Reading a nanobody interface with an ASCH domain-containing protein

The nanobody covers a mostly helical patch, edged by loops, on an ASCH domain-containing protein from the Parcubacteria group. This surface mixes oily phenylalanine rings with polar asparagines and accessible backbone groups. All structures and outcomes here are computed predictions about the interface, and none has been measured.

Target sequence: MNTHTLHLNSSPFNKILDGLKTIESRLNDEKRRGFSVGDQLIFINRENGAEIQSTIIALHHFPSFTNLFFNLPNEKFGGESFEVLLQEINQFYSSEDEKCWGVVGIEFKINSHSI

Starting nanobody: EVQLVESGGGLVQPGGSLRLSCAASGRTSSTYNEAWFRQAPGQEREFVAGINWSGDKTLYADSVRGRFTNSRDNSKNTLYLQMNSLRAEDTAVYYCAAISPDVSIYEYTSGGKTYWGQGTLVTVSS

Here is the predicted structure of the unmutated complex.
């Protein structure tokens, strides 16, 4: 069992805290290829340093973010529409990076005794 | 195993409309995404429109956005492409495809994870 950290802006961080977002999408780069189901995943708010402790419960692999959002329910990403999810993710990642690494939907469950 | 049959192609004037159909048979593609591609003479087969396996999400190439509508009738196991405001550059053989979720929907793939129809010719000419 390993522990990983991911930094998030406040908006996606707060959606996780509120239970609206249960999948985080990233390139399946070398760091993410080290993730396993059952590992601990700590989200860190980039703006204020707050933390959420969670457990990885599934890893969903796709060749692109389009495929990821095309095949997984919008509700697990914080409730934005498919079109908005694509617009937002494309601001951070290039199609060349997607072709190089592929992408992963990291599904997690917040640890219930973190209160 | 999955067989796809396109229909509805033909000759149409610029500005006209056509509706293409793609009937699926054999094992249905309940877990497959579906797409339309087209190939003009001397060109590579290019993505036109896609719809996910649950039917609630659609994608369009920039060249057809706002003019073409992709839809599915699950009761008939049939995919439709409504093409409006047709232009000469839309002339091509149109193919439907059933694509595994782990295959890029934008890219032509000749491998065993994608099933293709035979194609239907659309000609847009004065």
């Amino acid at each position: 069992m390993n522990t990983h950290t991911l930094h998030l802006n406040s908006s996606p961080f707060n959606k996780i805290l509120d239970g609206l977002k249960t999948i985080e999408s990233r390139l399946n780069d070398e760091k993410r290829r080290g993730f396993s189901v059952g590992d601990q995943l700590i989200f860190i708010n980039r703006e204020n340093g707050a933390e959420i402790q969670s457990t990885i419960i599934a890893l969903h692999h796709f060749p692109s973010f389009t495929n990821l959002f095309f095949n997984l329910p919008n509700e697990k990403f914080g409730g934005e529409s498919f079109e908005v999810l694509l617009q937002e993710i494309n601001q951070f990642y290039s199609s060349e990076d997607e072709k190089c690494w592929g992408v992963v939907g990291i599904e997690f469950k917040i640890n219930s005794h973190s209160i | 195993e999955v067989q796809l049959v396109e229909s509805g192609g033909g000759l149409v004037q610029p500005g006209g409309s056509l509706r293409l159909s793609c009937a699926a048979s054999g094992r249905t593609s309940s877990t497959y995404n579906e797409a339309w591609f087209r190939q003009a003479p001397g060109q590579e087969r290019e993505f036109v429109a896609g719809i996910n396996w649950s039917g609630d999400k659609t994608l369009y190439a920039d060249s057809v956005r706002g003019r073409f509508t992709n839809s599915r009738d699950n009761s008939k196991n049939t995919l439709y492409l409504q093409m409006n405001s047709l232009r000469a550059e839309d002339t091509a053989v149109y193919y439907c495809a059933a694509i595994s979720p782990d295959v890029s929907i934008y890219e032509y793939t000749s491998g065993g994870k994608t099933y293709w129809g035979q194609g239907t010719l659309v000609t847009v000419s004065s």

Numbering runs sequentially along each chain and follows no antibody scheme. Mutations are always in the binder, and each design is built on and compared with the reference, the best design up to that point.

1. The binder's Ile51, in CDR2, only grazes the target's Phe70. Were the binder to carry I51P, how would it fare against the reference? Likely far worse. The model no longer places it on the target with confidence. So faint a contact hardly explains this, but proline restricts the backbone and lacks an amide hydrogen, so it may distort the strand leading into CDR2.

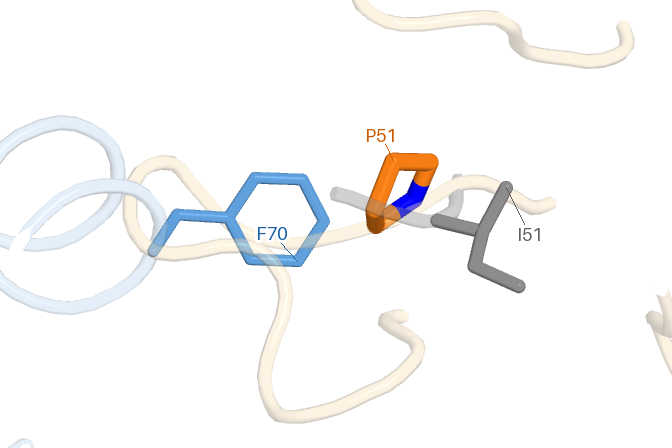
I51P near the target's Phe70, with the variant laid onto the earlier pose; in close-ups the old side chain is gray, the new one orange and target residues blue. Only one of the repeated predictions is pictured each time, with dashes for its possible hydrogen bonds; the discussion ignores those that don't recur across predictions.

2. The binder's Thr58, in CDR2, brushes the target's Phe70 and Phe82, while its Val103, in CDR3, forms a backbone hydrogen bond to the target's Asn67. What change in predicted binding follows from T58F/V103L? None. Phe58 stays at the margin and Leu103 keeps the bond, which makes sense for a contact made by the main chain. The reference stands.

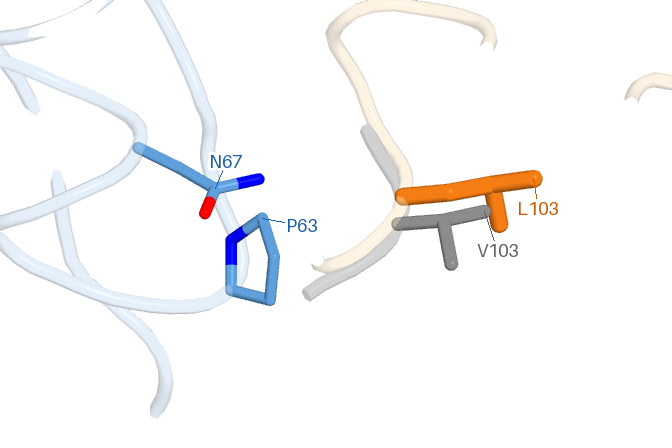
V103L beside the target's Pro63 and Asn67.

3. The binder's Ile105, in CDR3, rests against the target's Phe70, which Ile51 only skims. If I51P/I105L were adopted, would it be worth keeping? No, predicted binding declines steeply, and no reliable pose emerges. I51P does the same on its own, so this design says little about leucine at 105.

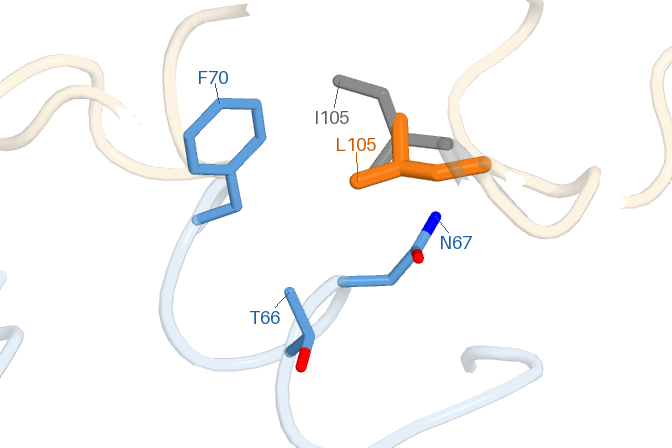
I105L near the target's Thr66, Asn67 and Phe70, with the variant laid onto the earlier pose.

4. In CDR2, the binder's Asn52 lies against the target's Phe70 and hydrogen bonds to its backbone, while Thr58 has only glancing contact with the target's Phe70 and Phe82. Before N52W/T58L goes on an order sheet, is it expected to hurt binding? Yes, badly. The binder's placement becomes uncertain. A bulky tryptophan in a snug polar site is the likelier cause, since position 58 accepts phenylalanine in design 2, but the two mutations are not separated here.

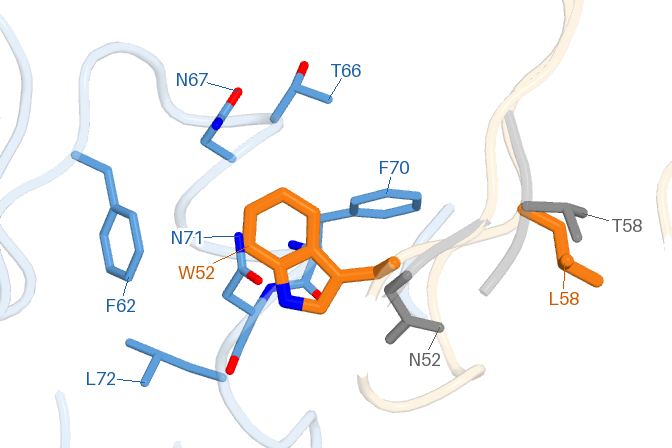
N52W/T58L laid onto the earlier pose, with the target's Phe62, Thr66, Asn67, Phe70, Asn71 and Leu72.

5. The binder's Trp53, in CDR2, has no lasting contact with the target. Its Lys57, in the same loop, lies against the target's Phe70 and Phe82 and hydrogen bonds to Asn74 and the backbones of Phe69 and Leu72. Does W53N/K57T damage binding? It does; predicted binding suffers greatly, and the model cannot settle on a pose. Threonine may be too short to reach across the two rings, although Asn53 could share the blame.

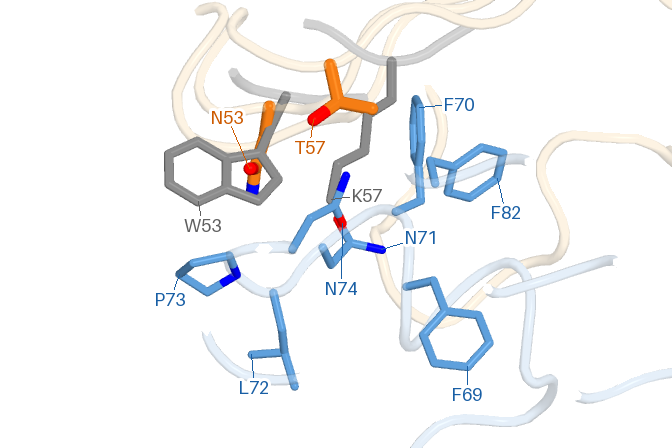
W53N/K57T with the target's Phe69 through Asn74 and Phe82.

6. The binder's Trp53 makes no consistent contact in the reference. Would W53R alone leave the nanobody binding any differently? Yes, it is predicted to bind more strongly. Arg53 hydrogen bonds to the backbone of the target's Asn71. A long, flexible donor may suit this polar edge, or simply removing the rigid ring may help. W53R is carried forward in the new reference.

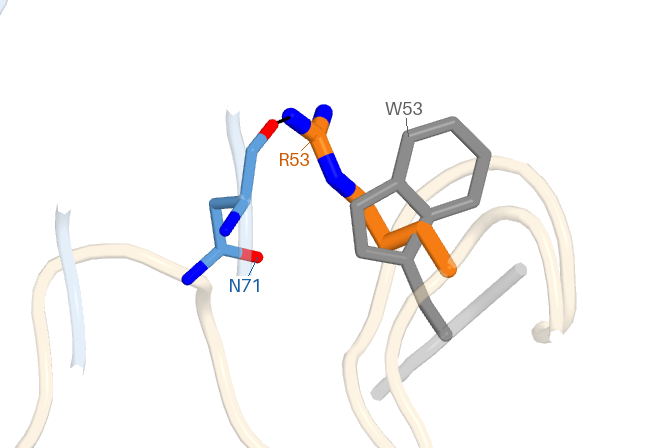
W53R beside the target's Asn71.

7. The binder's Asn33, in CDR1, sits against the target's Phe70 and hydrogen bonds to Asn71. How would a binder with N33K compare with the reference? Likely much worse. Lys33 keeps both contacts, but its binder neighbors change: Asn52 loses its packing and backbone bond with the target's Phe70, and Arg53 loses its bond to Asn71. Lys57 picks up a bond to the Phe70 backbone, apparently too little to compensate. The longer, charged side chain probably unsettles the fit of CDR2.

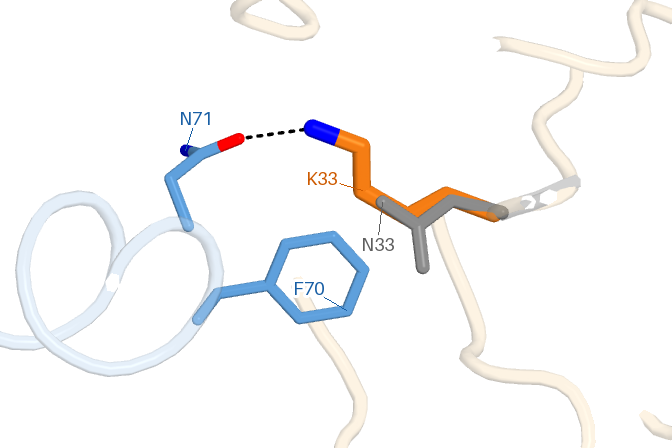
N33K with the target's Phe70 and Asn71, the old binder laid onto the new pose.

8. In CDR3, the binder's Pro101 leans on the target's Asn71 and makes a backbone hydrogen bond to Asn67, while Ile105 touches the Phe70 ring. What verdict describes the predicted effect of P101L/I105N on binding? Decline. It is a large one, with no trustworthy pose remaining. Losing proline may loosen the loop, and asparagine is a poor partner for an oily ring, but either or both could be responsible.

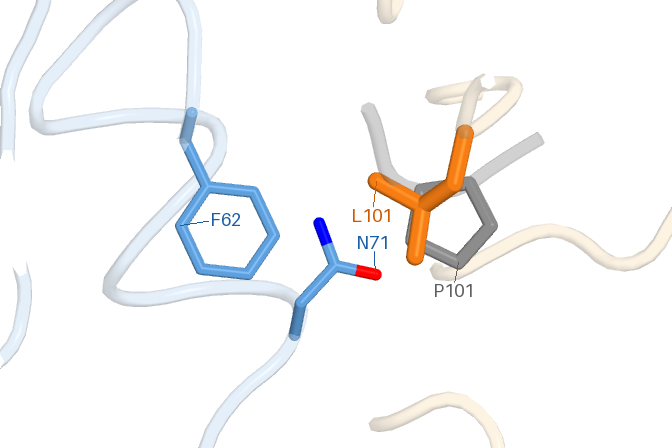
P101L near the target's Phe62 and Asn71.

9. The binder's Asn52 meets both the ring and the backbone of the target's Phe70. Would N52V be worth keeping for binding purposes? No, predicted binding falls sharply. The model cannot position this variant confidently. Valine is close to asparagine in size, so the loss probably reflects its branched shape or its inability to form a side-chain hydrogen bond.

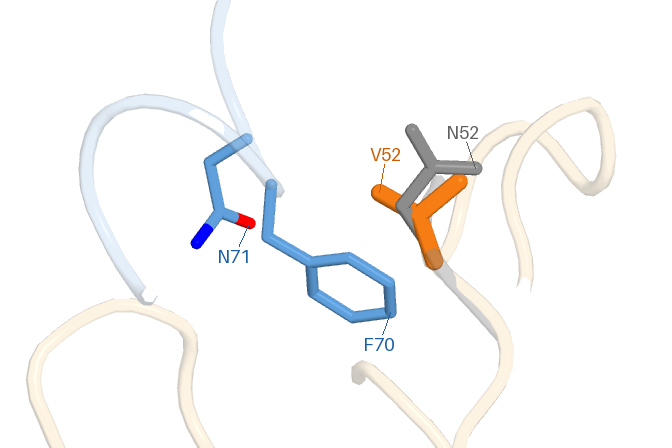
N52V beside the target's Phe70 and Asn71.

10. The binder's Gly50, in CDR2, scarcely reaches the target's Phe70, and its Ser104, in CDR3, only brushes Pro63 and Asn67. If G50V/S104L were ordered, should we expect binding to suffer? No, the pair is predicted to help. Val50 packs against the target's Phe70 and Leu104 against Pro63. The binder's Ile105 also gains contact with the target's Thr66 and Asn67, while its Tyr106 lets go of Thr66. Both new side chains plausibly fill space beside nonpolar rings, though neither can be credited alone. Both join W53R in the new reference.

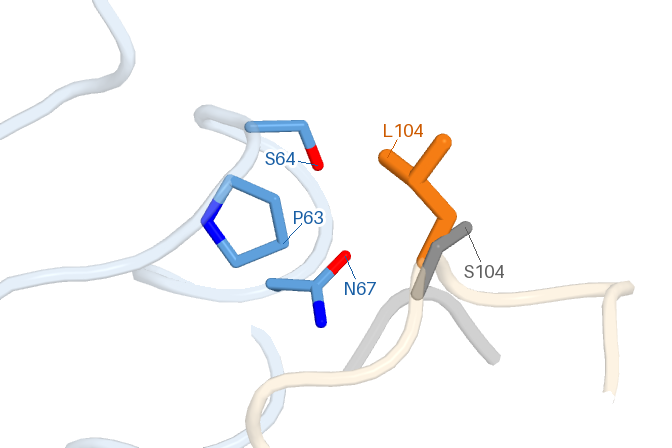
S104L with the target's Pro63, Ser64 and Asn67.

11. The binder's Ser29, in CDR1, has no regular contact with the target. Does S29F impair binding? It doesn't; predicted binding holds about steady. Phe29 finds no partner either, suggesting that a hydrophobic side chain adds little this far from the target. The reference is unchanged.

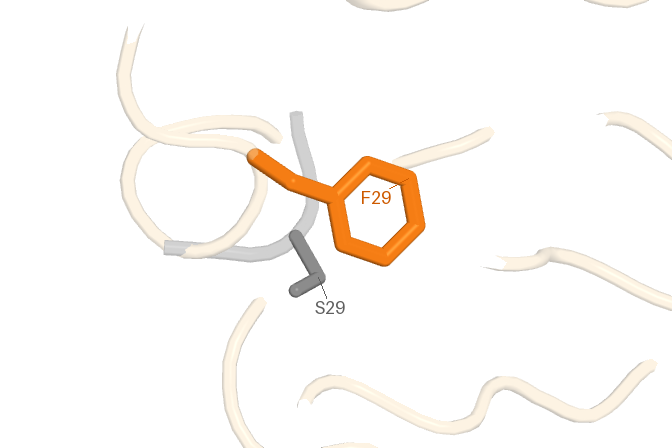
S29F, with no target residue close enough to be drawn.

12. The binder's Asn52 still nestles against the target's Phe70 and bonds to its backbone. Would N52M make the nanobody bind any differently from the reference? Yes, far more weakly by prediction. No dependable pose is found. Flexible methionine fares like branched valine and bulky tryptophan, which suggests that the site needs asparagine's compact hydrogen-bonding amide.

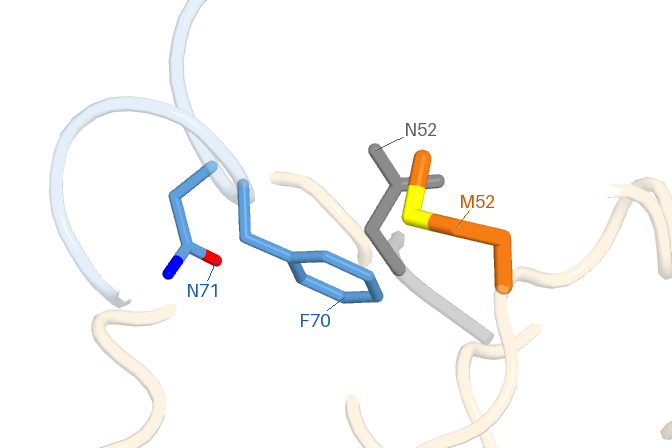
N52M beside the target's Phe70 and Asn71.

13. The binder's Lys57 spans the target's Phe70 and Phe82 and bonds to Asn74 and the Phe69 and Leu72 backbones. Were the binder to carry K57Q, how would it fare? Likely on par with the reference. Gln57 keeps contact with both rings but none of those hydrogen bonds, while the binder's Pro101 gains a backbone bond to the target's Asn71. Reach and packing may therefore matter more here than charge, which would also fit the loss with the shorter threonine in design 5. Lys57 stays.

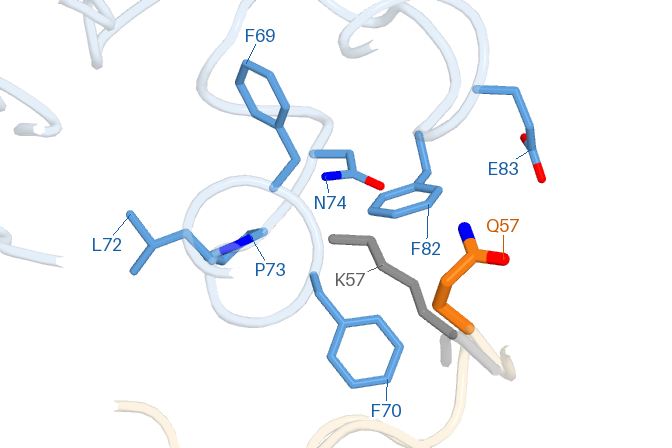
K57Q among the target's Phe69, Phe70, Leu72, Pro73, Asn74, Phe82 and Glu83.

14. The binder's Asn33 touches the target's Phe70 and hydrogen bonds to Asn71, which Arg53 only grazes in the current reference. What is the predicted binding consequence of N33D/R53Y? Decline. The drop is large. Asp33 remains against Phe70 but loses the hydrogen bond, and Tyr53 makes no lasting contact. Aspartate removes a donor and puts a charge beside an aromatic ring, a plausible cause, though the tyrosine may contribute.

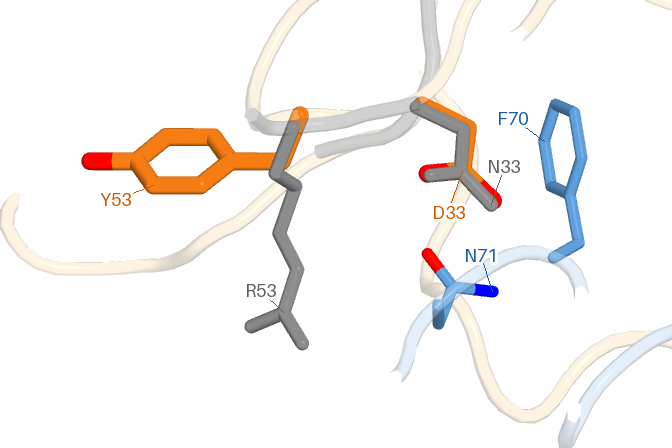
N33D/R53Y near the target's Phe70 and Asn71.

15. The binder's Arg53 has only marginal contact with the target's Asn71. If R53L were adopted, would it be worth keeping? Not especially; predicted binding barely changes. Leu53 touches Asn71 just as lightly. Arginine's charge thus seems dispensable in this background, and the gain in design 6 may owe something to losing tryptophan. Arg53 is retained.

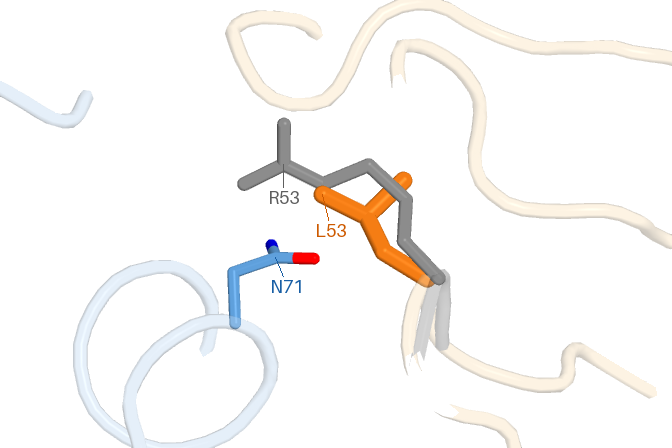
R53L beside the target's Asn71.

The best design overall is design 10, which carries G50V/W53R/S104L. It is predicted to bind far better than the starting nanobody, with moderate confidence in its modelled interface.

Final nanobody: EVQLVESGGGLVQPGGSLRLSCAASGRTSSTYNEAWFRQAPGQEREFVAVINRSGDKTLYADSVRGRFTNSRDNSKNTLYLQMNSLRAEDTAVYYCAAISPDVLIYEYTSGGKTYWGQGTLVTVSS

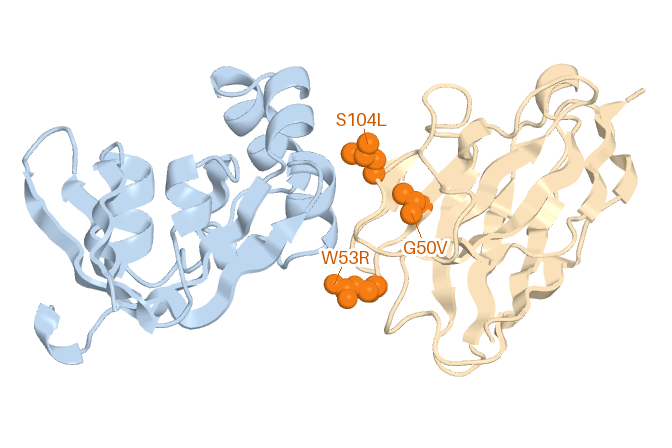
The whole final complex, with the target pale blue, the binder pale orange and the side chains that differ from the start as orange spheres.

The predictions favor a binder that encloses the target's Phe70 while pairing with the polar groups around it. On the binder, Val50, Leu59 and Ile105 supply hydrophobic packing against that ring, and Leu104 covers the target's Pro63. Asparagine is favored at binder positions 33 and 52, bonding to the target's Asn71 and Phe70 backbone respectively. Binder position 57 appears to need a long side chain, lysine or glutamine, across the target's Phe70 and Phe82. CDR3 holds the target's Asn67 through the backbone of Pro101, Val103 and Ile105, so preserving its shape seems prudent. Binder position 53 accepts arginine or leucine, while positions 29, 58 and 103 tolerate the larger side chains tried without gain. The predictions argue against proline at 51, nonpolar replacements at 52 and lysine at 33. Less certainly, because these are tested only in pairs, they also disfavor aspartate at 33, asparagine or tyrosine at 53, threonine at 57, leucine at 101 and asparagine at 105.